Researcher: A tryptophan on a helix is the most distinctive residue of this site. The target is a winged helix-turn-helix domain-containing protein from Halobacteria, with this sequence: MNERKSAHWMKQLDERILEYIDRDGMATPRMMARDRAFTASPSHIWERCQMLYYIRFVEPIYSDMYDLTTDGMLYLQGKIDADHRPKPTVERVLGG

Every edit is to the binder, a nanobody that starts as: EVQLVESGGGLVQAGGSLRLSCVASGITIEDSVLAWYRQPPGNERDWVATIFLSGTYYADSVKGRFTVSRDNAKNTLYLQMNSLEPEDTATYYCWDFLDKIWGQGTLVTVSS

In silico complex, binder last:
Amino acid sequence: MNERKSAHWMKQLDERILEYIDRDGMATPRMMARDRAFTASPSHIWERCQMLYYIRFVEPIYSDMYDLTTDGMLYLQGKIDADHRPKPTVERVLGG
Amino acid sequence: EVQLVESGGGLVQAGGSLRLSCVASGITIEDSVLAWYRQPPGNERDWVATIFLSGTYYADSVKGRFTVSRDNAKNTLYLQMNSLEPEDTATYYCWDFLDKIWGQGTLVTVSS
Repeated sequence: MNERKSAHWMKQLDERILEYIDRDGMATPRMMARDRAFTASPSHIWERCQMLYYIRFVEPIYSDMYDLTTDGMLYLQGKIDADHRPKPTVERVLGG
Repeated sequence: EVQLVESGGGLVQAGGSLRLSCVASGITIEDSVLAWYRQPPGNERDWVATIFLSGTYYADSVKGRFTVSRDNAKNTLYLQMNSLEPEDTATYYCWDFLDKIWGQGTLVTVSS
């Protein structure tokens, strides 16, 4: 039994996204936004998906669907530490 | 169907100002992550600014001169361009990150 080792920049929404995909499989931000566990818009979920992709906890499948990586699954199990990864910023996510 | 339509481009003298509009349909601007890009003649498309739900971000070359804003009632994204320079000459596009849709662009020409 392991607690998750979140990073200081992570939002509660990030946890909901990872949990959704772990439970229900790969999904688009629009699919996730329909679930009552989310109060965020599709675009807000998309924004968080970019942060989670930057740290390699999710990966895009096709253009708009996201799935967990092995690291994302290990994070949910408390087996890896998100705070040891480079912090995603808008500049880094945009690939500038 | 998501559609973005830019307007407001034209010929302007250096030091002048223009406001570009990007009218959206099929999405709600208030809840969208949108950007402005520009393509100078004979060059690649360059990032200008992005409006995230969390904040607005600008390329260094336009900081302090350009401002992005939303008008939710008109479902429109604006780019206010002040202190224009000849190197700002480009076709300006808006971009929807979620749906991966470009507008058709609006030409801005800054003369010296």

Modeller: The structures and the effects on binding are computed, not measured, and reflect how a prediction judges each interface. Residues are numbered sequentially along each chain, not by an antibody scheme.

Researcher: Does Ser54 to Arg, in CDR2, make the nanobody bind better?

Modeller: Yes, predicted binding goes up. The starting nanobody has no reliable placement on the target, whereas this variant does. Arg54 makes no consistent contact, so contacts don't explain the gain. This becomes the working design.

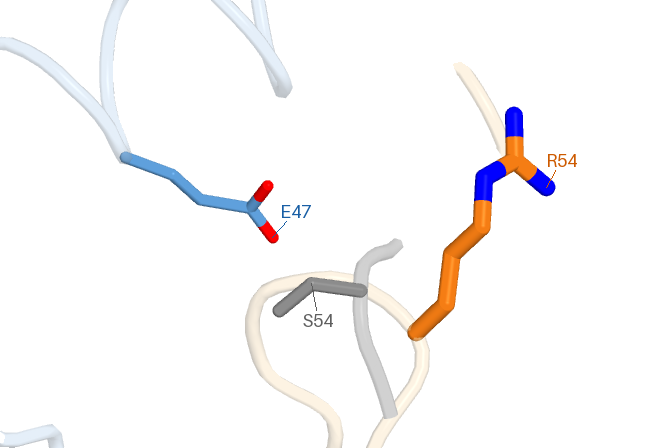
Ser54 to Arg near target Glu47, with the old side chain gray, the new one orange and target residues blue. Throughout, dashed lines are the polar contacts of just the one model drawn; a bond that most other predictions lack is treated as absent in the text.

Researcher: Does binding rise after Leu98 to Ile, in CDR3?

Modeller: No, it is predicted to fall. Leucine lies against target Arg30, Pro42 and Trp46, while isoleucine, branched nearer the backbone, meets Ser43 and Trp46. Binder Phe52 and Leu53 also lose target Gln50 and Met51, respectively. Leu98 stays.

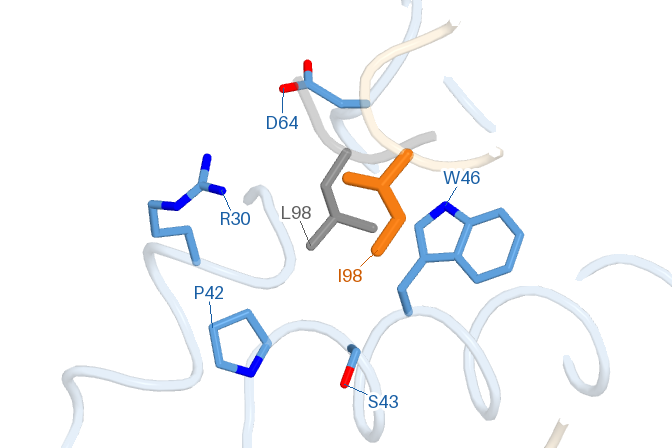
Leu98 to Ile, with target Arg30, Pro42, Ser43 and Trp46.

Researcher: Do Val33 to Ala in CDR1, plus Phe97 to Pro and Leu98 to Ile in CDR3, weaken the interaction?

Modeller: Yes, the predicted interaction weakens greatly, and no dependable pose remains. All three original residues touch target Trp46, so reshaping them together may disturb its seat. No single edit can be blamed, and none is kept.

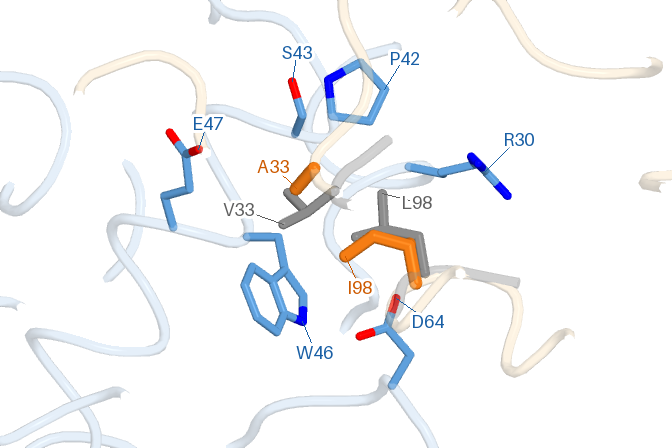
Leu98 to Ile and Val33 to Ala, overlaid on the earlier pose, with target Arg30, Trp46 and Glu47.

Researcher: How would binding shift with Tyr57 to Leu, in CDR2?

Modeller: It is expected to weaken. Tyrosine rests on target Val90 and Leu94, a hydrophobic patch on a helix, and with leucine the pose becomes uncertain. The ring may cover that patch better in this arrangement, and it stays.

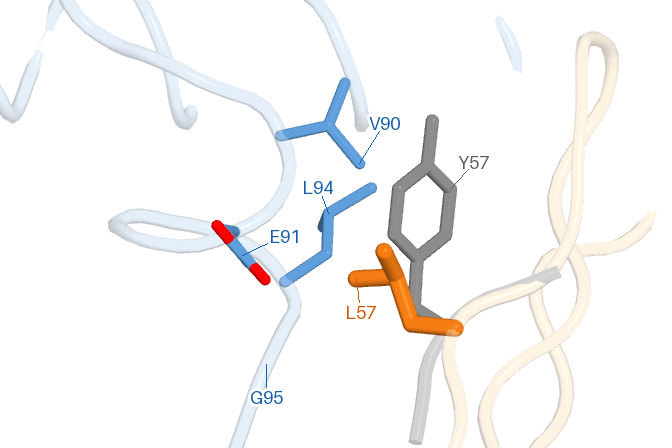
Tyr57 to Leu, with target Val90 and Leu94.

Researcher: Is the Phe52 to Val variant a stronger or a weaker candidate?

Modeller: Much weaker, the prediction suggests. This CDR2 ring spans target Trp46, Glu47, Gln50, Met51, Val90 and Leu94. Valine is probably too short to bridge them, and the variant finds no clear placement.

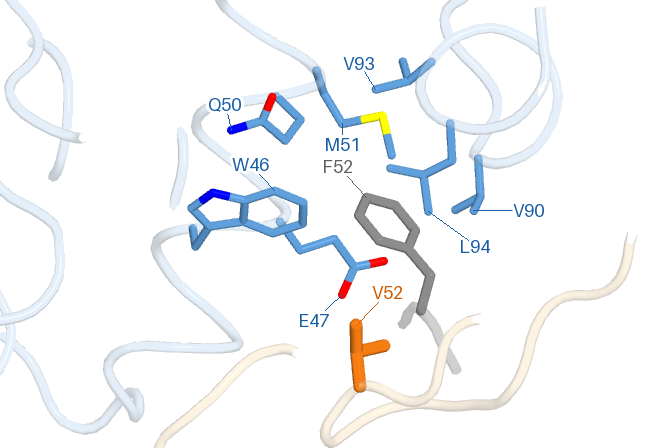
Phe52 to Val, with target Trp46, Glu47, Val90 and Leu94.

Researcher: Would Ser32 to Tyr, Leu53 to Gly, Tyr57 to Phe and Leu98 to Ala together be a gain or a loss?

Modeller: A large predicted loss, with no settled pose. Glycine removes the CDR2 side chain lying on target Glu47 and Met51, and alanine shortens the one reaching Arg30, Pro42 and Trp46. Binder position 57 loses its hydroxyl, while position 32 in CDR1, which only grazes the target, gains bulk. Lost packing is a plausible cause, but the edits can't be separated.

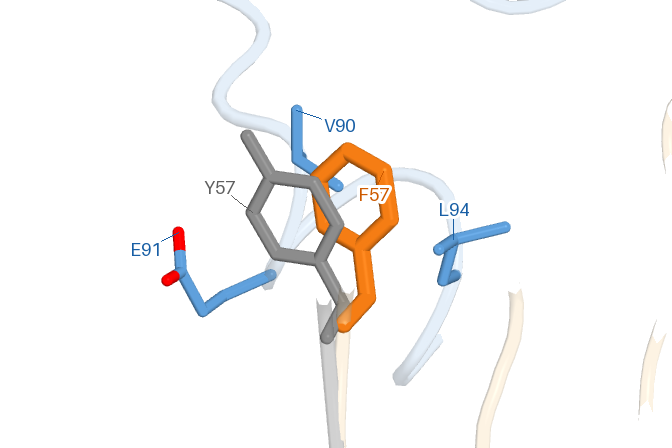
Tyr57 to Phe, overlaid on the earlier pose, with target Val90, Glu91 and Leu94.

Researcher: Does Tyr57 to Asp improve binding?

Modeller: No, modelled binding is far worse, and the pose is unresolved. Aspartate would put a charge against target Val90 and Leu94. The cost of shedding its water may explain why it fares worse than leucine.

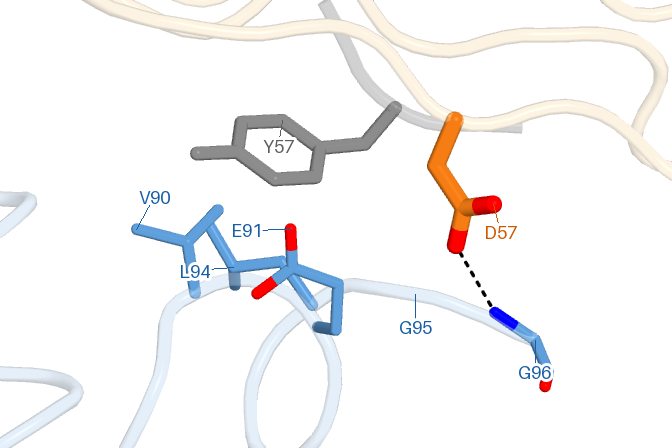
Tyr57 to Asp, with target Val90, Glu91 and Leu94.

Researcher: Does binding rise after Leu53 to Met?

Modeller: No, it stays about flat in the prediction. Methionine, similarly hydrophobic, keeps the packing on target Glu47 and Met51 and the backbone hydrogen bond to Glu47, though binder Tyr57 slips off target Leu94. The working design still carries only Ser54 to Arg.

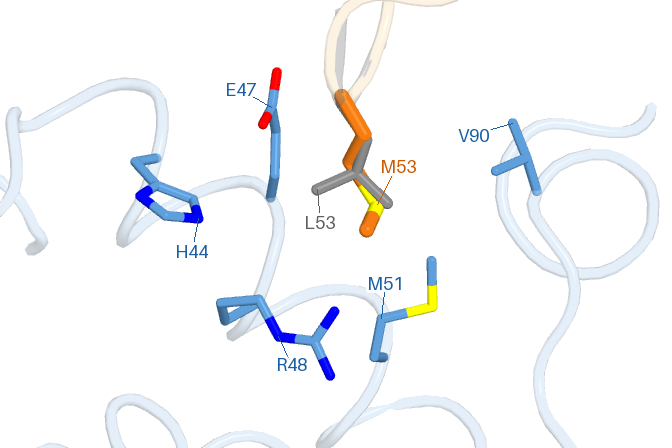
Leu53 to Met, with target Glu47 and Met51.

Researcher: Does Phe52 to Lys weaken the interaction?

Modeller: Yes, the computed interaction weakens sharply, leaving no trustworthy pose. Lysine has length, but its charged tip probably suits the largely nonpolar space between target Trp46, Met51, Val90 and Leu94 poorly. Phe52 stays.

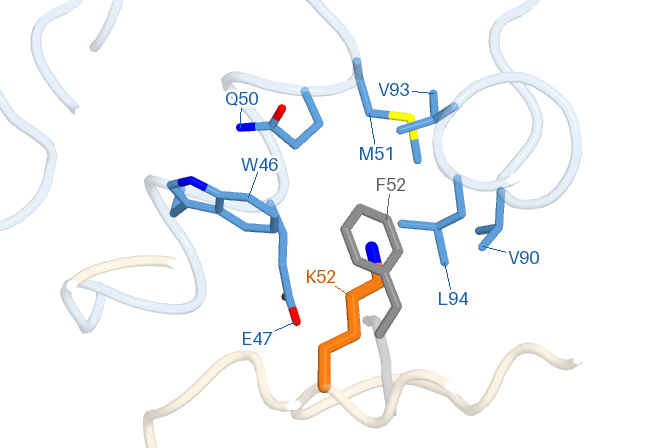
Phe52 to Lys, overlaid on the earlier pose, with target Trp46, Met51, Val90 and Leu94.

Researcher: How would binding shift with Phe97 to Val?

Modeller: It is predicted to weaken greatly. Phenylalanine leans on target Trp46, and with valine the binder has no definite position. The small branched side chain may fit the tryptophan's flat ring poorly, and the edit is dropped.

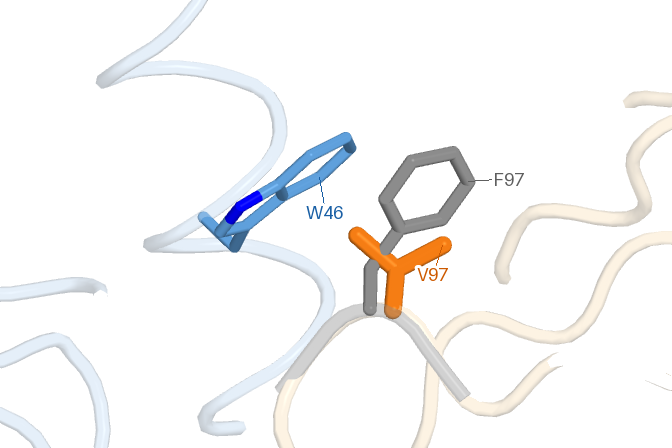
Phe97 to Val, with target Trp46.

Researcher: Is Leu98 to Thr a stronger or a weaker candidate?

Modeller: Far weaker, as modelled, with no reliable pose. Threonine is shorter and more polar than leucine, so it probably can't replace the packing against target Arg30, Pro42 and Trp46. Leu98 remains.

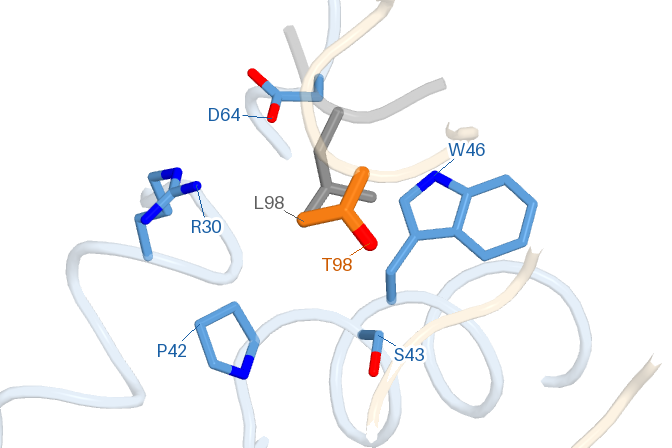
Leu98 to Thr, with target Arg30, Pro42 and Trp46.

Researcher: Would Leu53 to Asp, Thr56 to Ile and Tyr57 to Leu in CDR2, with Lys100 to Leu in CDR3, be a gain or a loss?

Modeller: A predicted gain, and all four enter the working design. Position 53 leaves target Glu47 and Met51 to brush the polar Ser41, Ser43 and His44. Leu57 covers target Val90 and Leu94 as tyrosine does, Leu100 adds target Asp64 to Ser63, and position 56 still has no lasting contact.

The binder seems to resettle. Its framework Trp47 gains target Gly95 and Gly96, and its Arg54 hydrogen-bonds to target His44, while its Phe52 leaves target Trp46 and Gln50. No edit earns the credit alone, but Leu57, unfavorable by itself, is accommodated in this company.

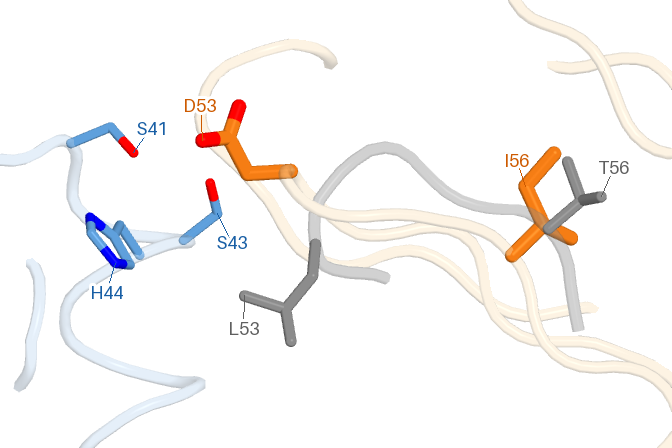
Leu53 to Asp and Thr56 to Ile, with the earlier binder overlaid on the variant's pose beside target Ser41, Ser43 and His44.

Researcher: Does Phe97 to Pro make this design bind better?

Modeller: No, it is predicted to bind worse, so Phe97 stays. Proline still touches target Trp46, but binder Asp31 loses target Pro42 and binder Arg54 loses target His44. Proline's backbone constraint may shift how the other loops sit.

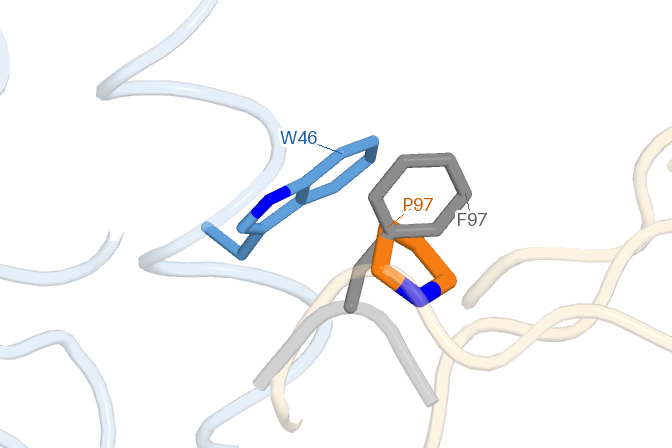
Phe97 to Pro, with target Trp46.

Researcher: Does binding rise with Val33 to Ala, Phe97 to Pro and Leu100 to Tyr together?

Modeller: Yes, predicted binding rises, and all three are carried forward. Ala33 and Pro97 both stay against target Trp46, with position 33 giving up target Ser43. Tyr100 keeps target Ser63 but not Asp64. Target Arg30 gains packing from binder Ile27 and a hydrogen bond from binder Ser32.

Those gains apparently outweigh binder Arg54 leaving target His44 and nearing the like charge of target Arg48. Since proline alone is unfavorable, one or both companion edits must matter.

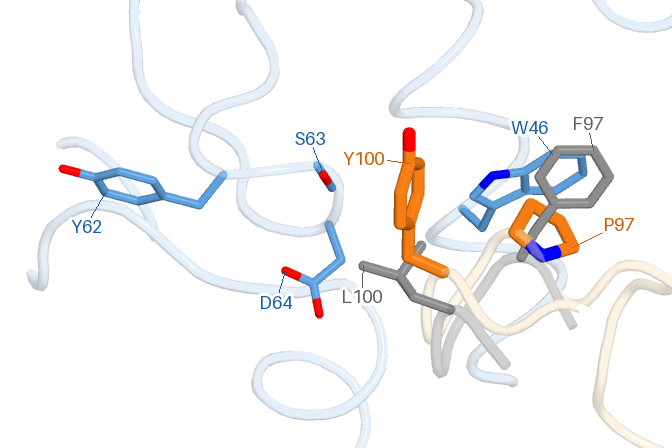
Leu100 to Tyr and Phe97 to Pro, with target Trp46, Ser63 and Asp64.

Researcher: Does Pro97 to Ile weaken the interaction?

Modeller: Yes, it weakens the modelled interaction. Isoleucine also meets target Trp46, but despite gains elsewhere, target Arg30 loses binder Ile27 and its salt bridge with binder Asp96. A hydrogen bond from binder Asp53 to target Ser43 goes too. Proline may now hold a useful loop shape, and it stays.

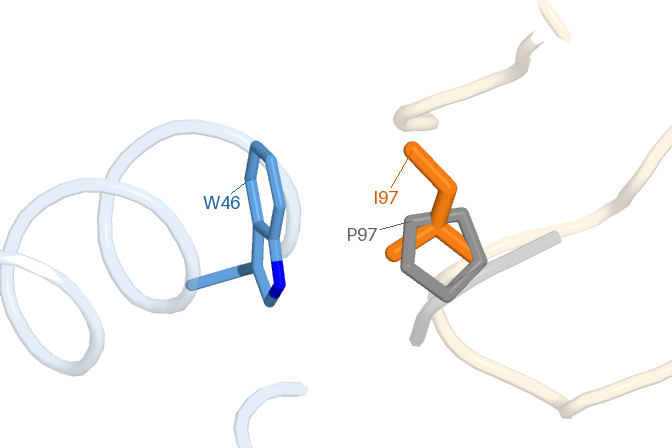
Pro97 to Ile, with target Trp46.

Researcher: How would binding shift with Ser32 to Leu, Pro97 to Val and Asp99 to Gln?

Modeller: It is expected to drop steeply, and no clear pose survives. Binder Ser32 hydrogen-bonds to target Arg30, and Asp99 in CDR3 forms a salt bridge with it. Leucine lacks the hydroxyl and glutamine the charge, which could explain the drop, though losing proline may contribute. None is kept.

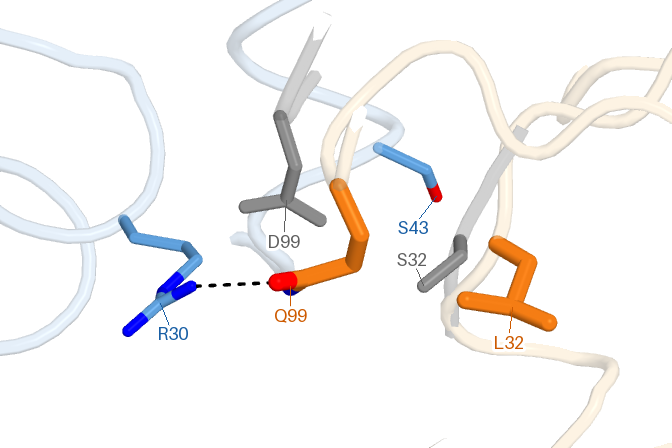
Asp99 to Gln and Ser32 to Leu, with target Arg30 and Ser43.

Researcher: On the present working design, does Leu98 to Ile give a stronger or a weaker candidate?

Modeller: Stronger, by prediction, and it is kept. Isoleucine retains target Arg30, Pro42 and Trp46 and adds Pro29, although binder Asp96 loses its salt bridge to target Arg30. In the earlier setting the same edit gives up Arg30 and Pro42, so the surrounding loops probably decide which branching fits.

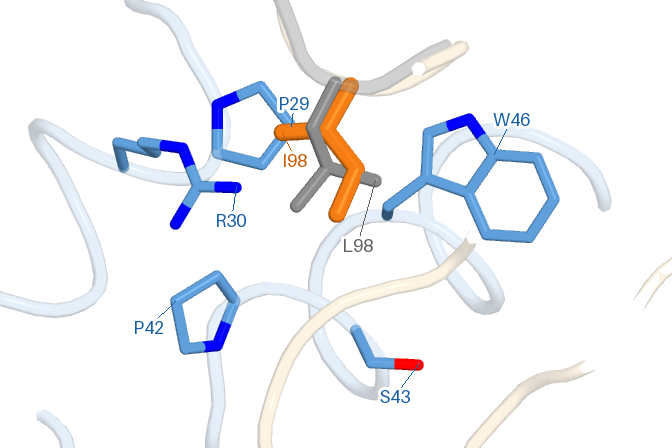
Leu98 to Ile, with target Pro29, Arg30, Pro42 and Trp46.

Researcher: Would Ile27 to Trp, Ala33 to Tyr, Phe52 to Met and Asp99 to Tyr be a gain or a loss?

Modeller: A heavy computed loss, with no credible placement. The CDR1 edits put large rings where smaller side chains meet target Arg30 and Trp46. The binder also gives up its salt bridge to Arg30 and its ring against target Glu47, Val90 and Leu94. Crowding or lost contacts could be responsible, and the working design stands.

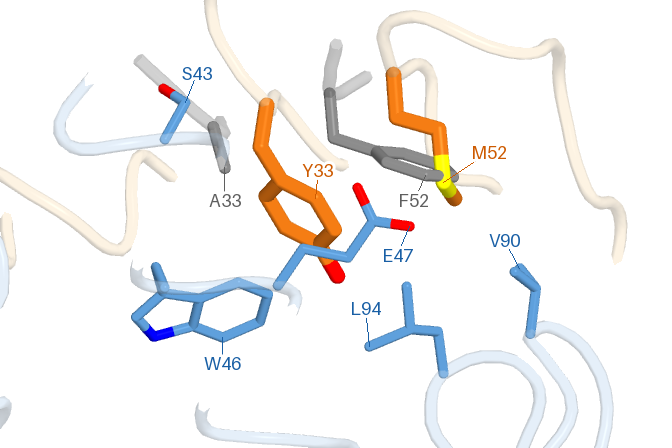
Phe52 to Met and Ala33 to Tyr, with target Trp46, Glu47, Val90 and Leu94.

Researcher: Does Asp53 to Phe improve binding?

Modeller: No, predicted binding is worse. Aspartate by now hydrogen-bonds to target Ser41 and Ser43. Phenylalanine keeps the backbone bond to Ser43 and rests on target His44, but can't make the side-chain bonds, which probably explains the decline. Binder Ile98 also loses target Pro29. Asp53 stays.

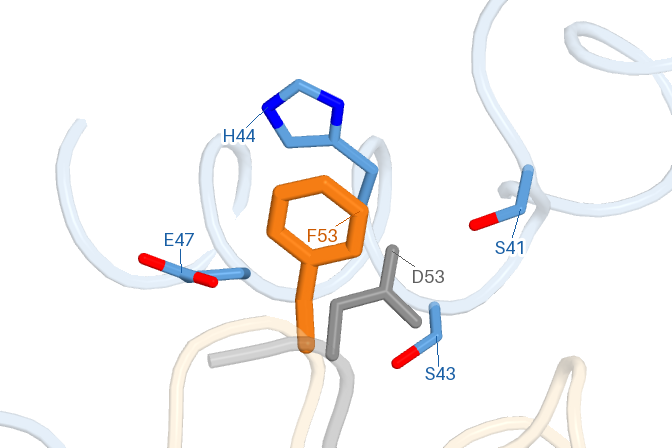
Asp53 to Phe, with target Ser41, Ser43 and His44.

Researcher: Which design is best overall?

Modeller: The one with Ala33, Asp53, Arg54, Ile56, Leu57, Pro97, Ile98 and Tyr100. It is predicted to bind far better than the start, with a confidently modelled interface. Its sequence is: EVQLVESGGGLVQAGGSLRLSCVASGITIEDSALAWYRQPPGNERDWVATIFDRGILYADSVKGRFTVSRDNAKNTLYLQMNSLEPEDTATYYCWDPIDYIWGQGTLVTVSS

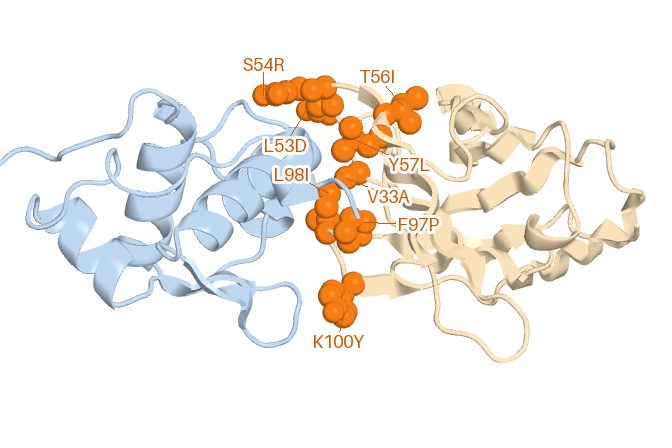
The whole complex, with the target pale blue, the binder pale orange and side chains that differ from the start as orange spheres.

Researcher: So what does this target want from a binder?

Modeller: The predictions favor nonpolar side chains fitted around target Trp46, here binder Ala33, Pro97 and Ile98. That same trio is strongly disfavored in the earlier setting, so its value depends on the rest of the binder. Target Val90 and Leu94 call for hydrophobic cover, from the ring of binder Phe52 and from tyrosine or leucine at 57, depending on context.

Polar partners surround this core. Target Arg30 takes a hydrogen bond from binder Ser32 and a salt bridge from binder Asp99, though neither is edited alone. Target Ser41 and Ser43 suit a hydrogen-bonding side chain like binder Asp53, and target Glu47 pairs with binder Arg54.

The predictions argue against charge at binder positions 52 and 57, a small side chain at 52, a polar one at 98, valine or isoleucine at 97, and combinations that strip target Arg30 of its partners.